Researcher: This site on an autophagy-related protein from Pentapetalae mixes acidic and basic side chains with exposed nonpolar ones. An antibody Fv has to cover the greasy patches while finding partners for the charges it takes out of water.

The target sequence is MSSFKNEFSYEERLEESRDIIAKYPDRVPVIAERYSKTDLPEMEKKKFLVPRDMSVGQFIHILSIRLHLTPGKALFVFVENTLPQTASLMDTVYESFKDEDGFLYMSYSSEKTFGYADIQIHGH

The starting Fv is VH: QVQLVQSGAEVKKPGASVKVSCKASGYDFTKYWMNWVRQAPGQGLEWMGDIFGRSGRTQYDKKFQGRVTMTRDTSISTAYMELSRLRSDDTAVYYCARIVLGTSNSDLEDVWGQGTTVTVSS VL: DIQMTQSPSFLSASVGDRVTITCRASQGIFKLLAWYQQKPEKAPKRLIYAASNLESGVPSRFSGSGSGTEFTLTISSLQPEDFATYYCQQSFDEVLTFGQGTKLEIK

Co-folded model of the target and the binder:
């Protein structure tokens, strides 16, 4: 399983994000990928066109439905080792963390922390 | 004035292909997506796919994947939709449309072509 | 594909009536739903975007509401020009889908 960046060149990704924004000016292009160490399933569809005025919490809810998670199963979404507040707007997260290729890259996990990195911090 | 003008009616036999054109005027063709929507007689609207004016990037409904090809010629501001291996249930009016989608502040209304009737009969 | 189901498929009403048309999505689409009006032998016309926002020039007797999976179009007092077929359309996915339509006829 390759990441979206492994499948497409920088130029291809940049062109695509610009084309998406031209069609959907009130949305942001998001790539949501499974954290490698989570017990959550992989989604077939990684690319989301997320409304700027959707909260992170609302987006997490959509992902939980797409993943067919049972009620109460934990789902967290990370950007660059940061857990954005669920009340934050996706517009704010996008503008703060978008990649140079115009996509926002997020990882999803059943755990609040990036396991190994968090364990190393506590172990030092 | 923003306008989409489509090519004329077509009559085809099963197994043939049809290519419908949609010429845009009154706006910058390269900045917008062009949508294709069809409607069989007495039936509802069916989105087929779209194409971006500048890049030619396409998205198709899976129902048409493998049979539909959307292209454009930016020098004449024209989009094309080609549907191959025609069946009698492909008989429909085919529309092109510029649709810009928003959540809070739509700044553009959609613009529709006049429609192109394609009849597939033996 | 996200399936859009409208009800009723047919609606008979009189001028001055209040009518409500519903649209259900097979999965959550936030507020990313549009309502279209189509008169015989005419191209569709978008009336409402993002569930509740009226397009420029659309009479205020039209209103839309809903989010998630359940949406409604309401016409508060039907006028003669409102007899048409109405479609909902989701734009949550890159692949757009329309509901099957609701034909609104004069009683």
């Amino acid at each position: 399983m390759s990441s979206f960046k492994n499948e497409f060149s920088y130029e291809e990704r940049l062109e695509e994000s610009r084309d998406i924004i031209a069609k959907y000016p009130d949305r942001v292009p998001v790539i949501a990928e499974r954290y490698s160490k989570t017990d959550l399933p992989e989604m077939e569809k990684k690319k989301f066109l997320v409304p700027r005025d959707m909260s992170v919490g609302q987006f997490i809810h959509i992902l939980s439905i797409r993943l067919h998670l049972t009620p109460g199963k934990a789902l967290f979404v990370f950007v660059e080792n940061t857990l954005p507040q669920t009340a934050s707007l996706m517009d704010t997260v996008y503008e703060s963390f978008k990649d140079e290729d115009g996509f926002l890259y997020m990882s999803y996990s059943s755990e609040k922390t990036f396991g190994y990195a968090d364990i190393q911090i506590h172990g030092h | 004035q923003v306008q989409l003008v489509q090519s004329g009616a077509e009559v085809k036999k099963p197994g043939a292909s049809v290519k419908v054109s949609c010429k845009a005027s009154g706006y910058d063709f390269t900045k917008y997506w062009m949508n294709w929507v069809r409607q069989a007689p007495g039936q509802g609207l069916e989105w087929m796919g779209d194409i971006f004016g500048r890049s030619g990037r396409t998205q198709y409904d899976k129902k048409f994947q493998g049979r539909v090809t959307m292209t454009r010629d930016t020098s004449i501001s024209t989009a094309y939709m080609e549907l191959s291996r025609l069946r009698s249930d492909d008989t429909a009016v085919y529309y092109c449309a510029r649709i810009v989608l928003g959540t809070s502040n739509s700044d553009l209304e959609d613009v529709w072509g006049q429609g192109t009737t394609v009849t597939v009969s033996s | 594909d996200i399936q859009m189901t409208q009800s009723p498929s047919f609606l008979s009403a009189s001028v001055g009536d209040r009518v409500t048309i519903t649209c259900r999505a097979s999965q959550g689409i936030f507020k990313l739903l549009a309502w279209y009006q189509q008169k015989p032998e005419k191209a569709p016309k978008r009336l409402i975007y993002a569930a509740s926002n009226l397009e420029s020039g659309v009479p205020s007797r039209f209103s839309g509401s809903g989010s998630g999976t359940e949406f409604t179009l309401t016409i508060s007092s039907l006028q003669p020009e409102d007899f048409a077929t109405y479609y909902c359309q989701q734009s949550f996915d890159e692949v757009l889908t329309f509901g099957q339509g609701t034909k609104l006829e004069i009683k």

Modeller: Every structure and outcome here is computed from models of the complex, not measured. H: and L: mark the binder's heavy and light chains, and unprefixed residues are the target's. Numbering runs sequentially along each chain.

Researcher: With H:Gly102 to Ala, how does binding compare with the starting design?

Modeller: It is predicted to be comparable. The glycine in CDR-H3 only grazes Asp26, whereas alanine rests against Pro25, and neighbouring H:Thr103 gains a hydrogen bond to Asp26. The target loop seems to have room for a methyl without rewarding it. The starting design remains the current lead.

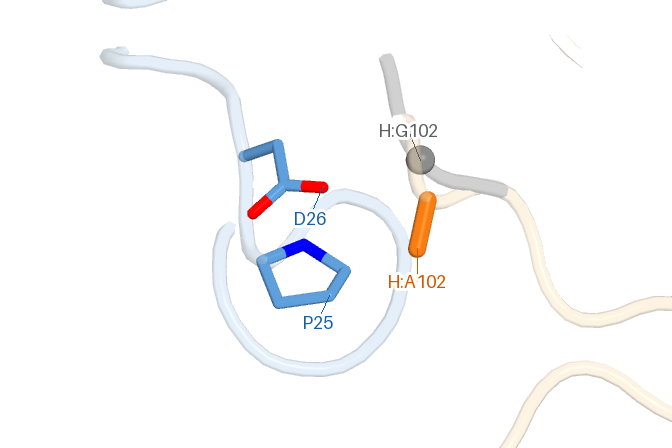
H:Gly102 to Ala near Pro25 and Asp26, with the old side chain gray, the new one orange and target residues blue. Each close-up shows one of several predicted models, with close polar atoms joined by dashes; the text follows the consensus of the predictions, so the two can differ.

Researcher: Would I regret ordering H:Trp33 to Arg with L:Phe30 to Tyr?

Modeller: Probably; predicted binding gets worse. In CDR-H1, tryptophan covers Asp19 and Lys23 and hydrogen-bonds to the Asp19 backbone. Arginine instead contacts Lys23 and bonds to Tyr24, and the H:Asp50 salt bridge to Lys23 disappears. In CDR-L1, tyrosine keeps phenylalanine's contacts with Pro51 and Met54. A positive charge beside Lys23 may be the problem, though the pair doesn't isolate it.

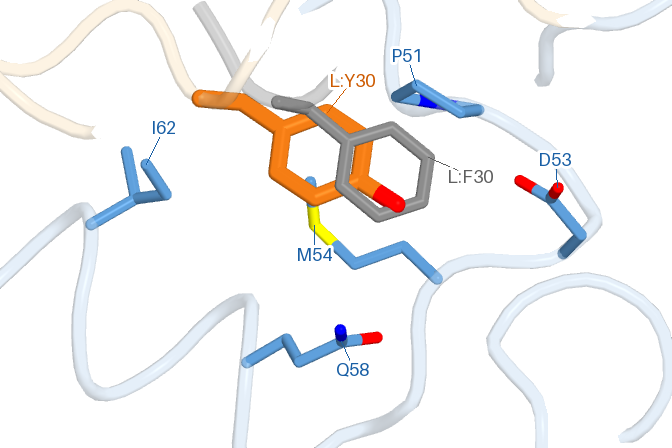
L:Phe30 to Tyr among Pro51, Asp53, Met54, Gln58 and Ile62.

Researcher: Does L:Leu32 to Tyr with L:Asp93 to Glu improve on the current lead?

Modeller: Yes, predicted binding improves, and both are carried forward. Tyrosine in CDR-L1 lies against the same strand residues as leucine, Arg27 and Pro51, and its flat ring may suit them better. In CDR-L3, glutamate gives up aspartate's salt bridges to Lys45 and Arg66 and only brushes the target. The contacts don't readily explain the gain, and neither substitution can claim it alone.

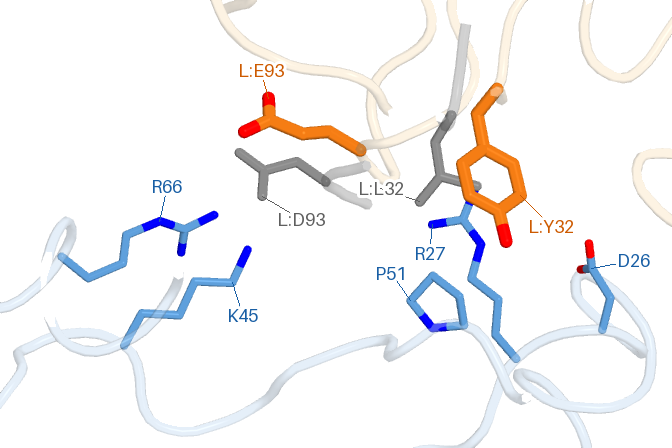
L:Leu32 to Tyr and L:Asp93 to Glu, with Asp26, Arg27, Lys45, Pro51 and Arg66.

Researcher: Assume H:Ser55 to Lys and L:Tyr32 to Trp are introduced. Is binding predicted to drop?

Modeller: Yes, sharply. The CDR-H2 serine touches Glu15 and hydrogen-bonds to Asp19 on a target helix, while the tyrosine covers Arg27 and Pro51. Both replacements are bulkier, but the variant can't be placed reliably, so crowding is only a guess.

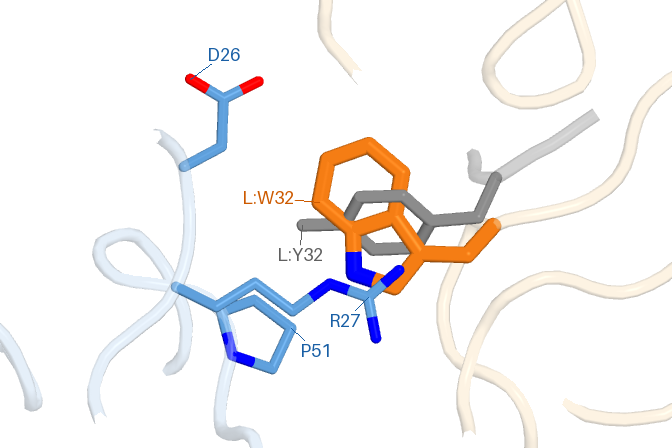
L:Tyr32 to Trp beside Asp26, Arg27 and Pro51.

Researcher: In which direction does H:Asp50 to Ala with H:Arg57 to Val push binding?

Modeller: Steeply downward, in the prediction. These CDR-H2 residues complement the helix's charges: aspartate pairs with Lys23, and arginine with Glu15 and Asp19. No trustworthy pose emerges, but neither replacement can form a salt bridge, which plausibly explains the fall.

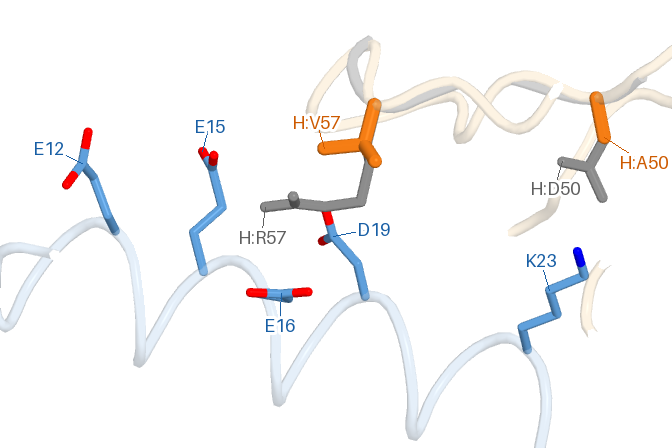
H:Asp50 to Ala and H:Arg57 to Val, laid onto the earlier pose near Glu15, Glu16, Asp19 and Lys23.

Researcher: Is H:Arg57 to Leu with L:Tyr32 to Glu expected to increase affinity?

Modeller: No; a large decrease is expected. Leucine removes a positive charge facing Glu15 and Asp19, and glutamate removes the ring over Arg27 and Pro51. Either loss could matter, and the new geometry is too uncertain to interpret.

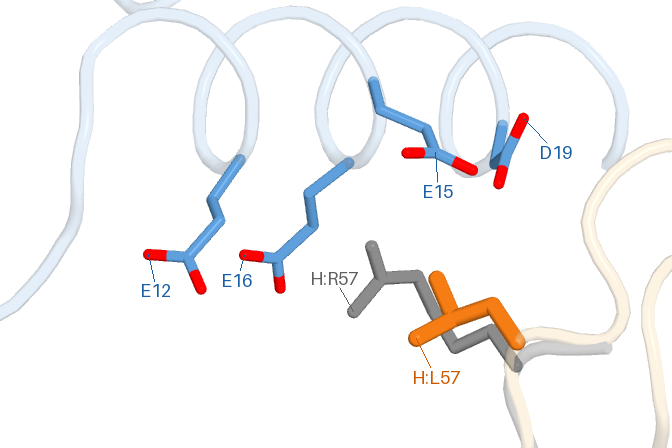
H:Arg57 to Leu near Glu12, Glu15, Glu16 and Asp19.

Researcher: Following L:Tyr32 to Asp alone, how does the binder compare with the current lead?

Modeller: It is predicted to bind worse. Aspartate forms a salt bridge with Arg27 but loses tyrosine's packing against Arg27 and Pro51. I infer that covering this surface is worth more than matching its charge.

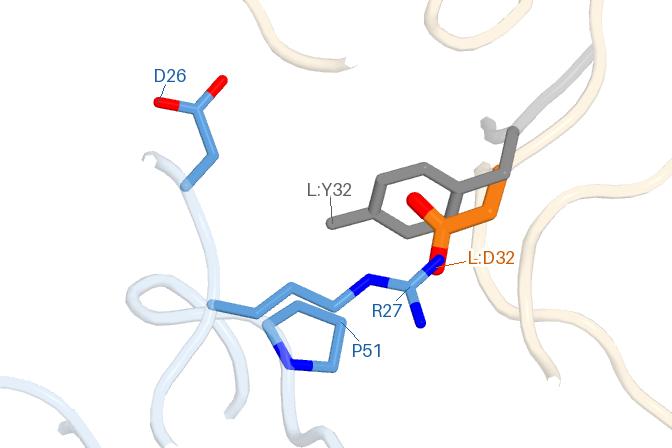
L:Tyr32 to Asp beside Asp26, Arg27 and Pro51.

Researcher: Is L:Phe92 to Glu a substitution I'd regret?

Modeller: Probably; modelled binding weakens. This CDR-L3 position keeps its backbone hydrogen bond to Arg27 and gains a salt bridge to Arg66. However, L:Glu94 loses contact with Leu49 and sits near the similarly charged Glu16. Those shifts, or the cost of taking another carboxylate out of water, may outweigh the new pairing.

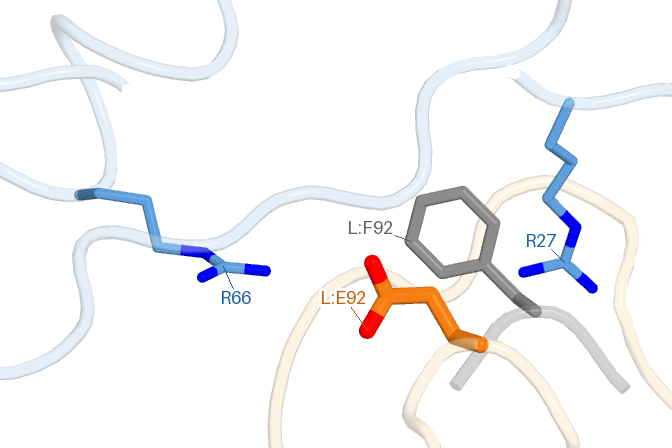
L:Phe92 to Glu with Arg27 and Arg66.

Researcher: Does the L:Phe30 to Trp version improve on the current lead?

Modeller: Yes, computed binding improves, and this becomes the current lead. Phenylalanine touches Met54 and Ile62. Tryptophan leaves Ile62, spans Pro51, Met54 and Gln58, and hydrogen-bonds to Asp53. A broad ring with an NH donor seems well suited to a nonpolar patch with an acidic edge.

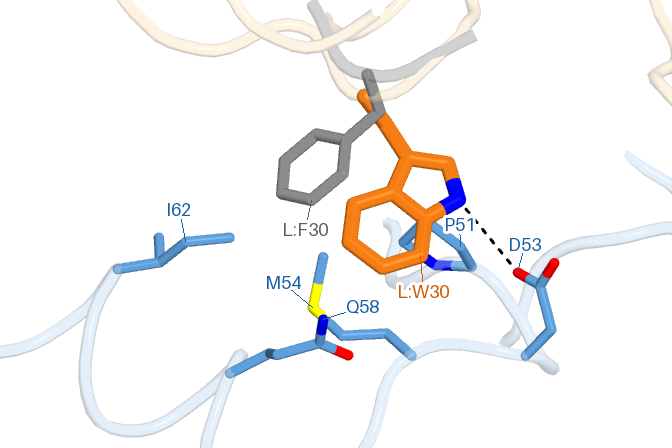
L:Phe30 to Trp among Pro51, Asp53, Met54, Gln58 and Ile62.

Researcher: Suppose a trial combines L:Tyr32 to Leu and L:Glu94 to Ala. Is binding predicted to drop?

Modeller: Yes, by a lot. Leucine still meets Arg27 and Pro51. Alanine in CDR-L3 loses glutamate's salt bridge to Lys47 and its contact with Leu49, and merely skims Lys23 and Tyr24. Releasing that strand may be costly, though the tyrosine ring is gone too.

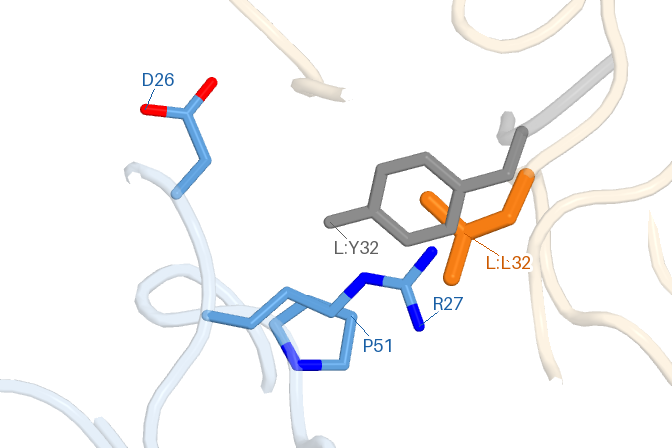
L:Tyr32 to Leu beside Asp26, Arg27 and Pro51.

Researcher: Which way does L:Tyr32 to Met with L:Glu94 to Ala move binding?

Modeller: Far downward, as modelled. Methionine also lies against Arg27 and Pro51. Alanine makes a backbone hydrogen bond to Lys23 but again abandons Lys47 and Leu49. The shared loss casts suspicion on removing L:Glu94, although neither trial separates that from replacing the tyrosine.

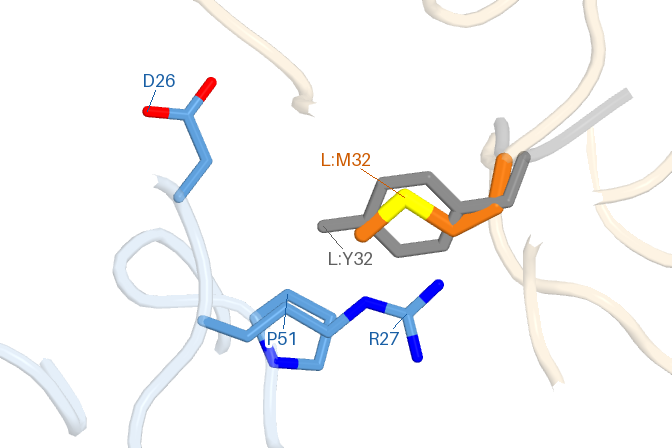
L:Tyr32 to Met beside Asp26, Arg27 and Pro51.

Researcher: Should I expect higher affinity from H:Ser55 to Arg with L:Tyr32 to Trp?

Modeller: No; a large decrease is expected. Arginine replaces serine's hydrogen bond to Asp19 with a salt bridge, and tryptophan adds Asp26 to tyrosine's contacts. H:Arg57 loses its bridge to Glu15, but the contacts hardly explain so large a fall.

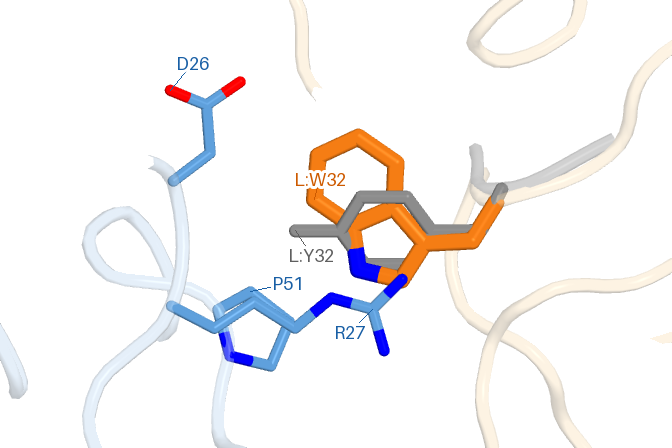
L:Tyr32 to Trp with Asp26, Arg27 and Pro51.

Researcher: After L:Trp30 to Leu, how does binding compare with the current lead?

Modeller: It is predicted to be worse. Leucine retains Pro51 and Met54 but loses Gln58 and the hydrogen bond to Asp53. This suggests that tryptophan's reach and polar NH matter beyond simple greasiness.

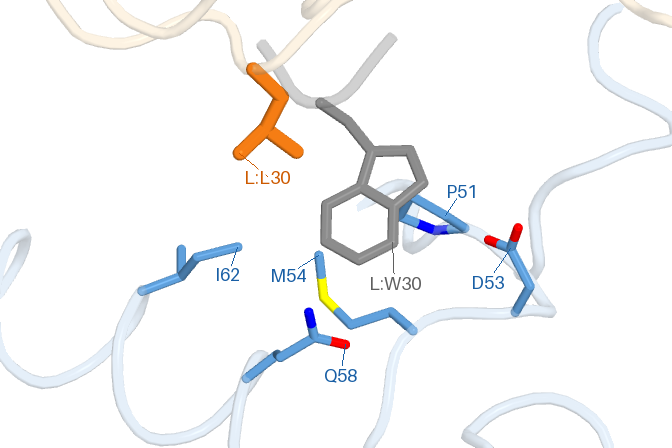
L:Trp30 to Leu among Pro51, Asp53, Met54, Gln58 and Ile62.

Researcher: Would I regret H:Trp33 to Ser with H:Leu101 to Phe?

Modeller: No, predicted binding improves, and both join the current lead. Serine gives up tryptophan's Asp19 contacts but stays against Lys23 and hydrogen-bonds to it. In CDR-H3, phenylalanine meets Lys23 and Tyr24, as leucine does. A small polar partner for the lysine and a ring beside the tyrosine may fit better, but their contributions can't be separated.

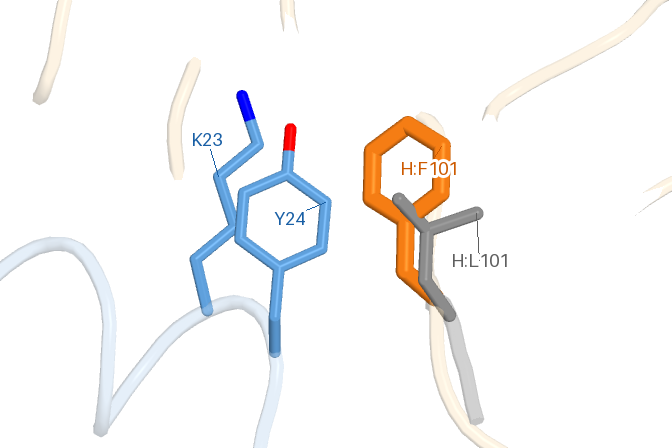
H:Leu101 to Phe beside Lys23 and Tyr24.

Researcher: Does H:Ser55 to Lys alone improve on the current lead?

Modeller: No, predicted binding is on a par, so serine stays. Lysine keeps the Glu15 contact and trades the Asp19 hydrogen bond for a salt bridge to Glu11. Meanwhile H:Arg54 loses its bridge to Asp19 and H:Ser33 lets go of Lys23, perhaps cancelling any gain. This tolerance points toward L:Trp32 as the trouble in their earlier pairing, though the surrounding design differs.

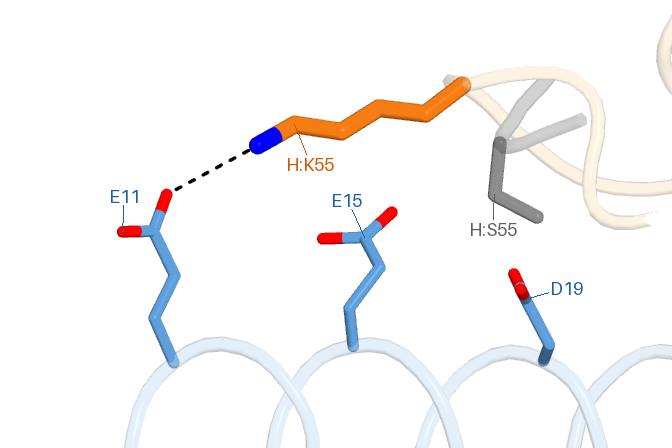
H:Ser55 to Lys near Glu11, Glu15 and Asp19.

Researcher: Which design is best overall?

Modeller: The one carrying H:Trp33 to Ser, H:Leu101 to Phe, L:Phe30 to Trp, L:Leu32 to Tyr and L:Asp93 to Glu. It is predicted to bind far better than the start. In its confidently modelled interface, L:Tyr32 also hydrogen-bonds to Asp26, and L:Glu93 pairs with Arg66.

Its sequence is VH: QVQLVQSGAEVKKPGASVKVSCKASGYDFTKYSMNWVRQAPGQGLEWMGDIFGRSGRTQYDKKFQGRVTMTRDTSISTAYMELSRLRSDDTAVYYCARIVFGTSNSDLEDVWGQGTTVTVSS VL: DIQMTQSPSFLSASVGDRVTITCRASQGIWKYLAWYQQKPEKAPKRLIYAASNLESGVPSRFSGSGSGTEFTLTISSLQPEDFATYYCQQSFEEVLTFGQGTKLEIK

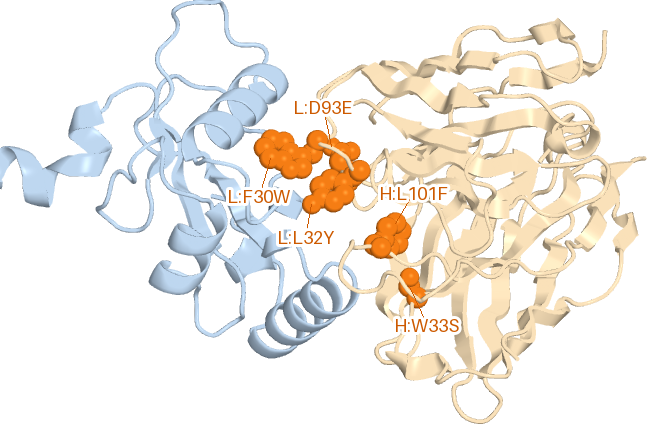
The whole final complex, with the target pale blue, the binder pale orange and side chains that differ from the start as orange spheres.

Researcher: What does this target want from a binder?

Modeller: The predictions favor particular aromatics around Pro51: L:Trp30 reaching Met54, Gln58 and Asp53, and L:Tyr32 covering Arg27. Single substitutions support both, and also favor L:Phe92 over glutamate.

On evidence from paired substitutions, they favor complementary charges: H:Asp50 against Lys23, H:Arg57 against the acids around Asp19, and L:Glu94 against Lys47. They also favor small, polar H:Ser33 together with aromatic H:Phe101 around Lys23 and Tyr24.

They argue against acids in place of L:Tyr32 or L:Phe92 and leucine in place of L:Trp30. Less directly, they discourage enlarging L:Tyr32 to Trp or making those charged partners nonpolar. An extra salt bridge is no guarantee of better predicted binding here, especially when it costs an aromatic ring.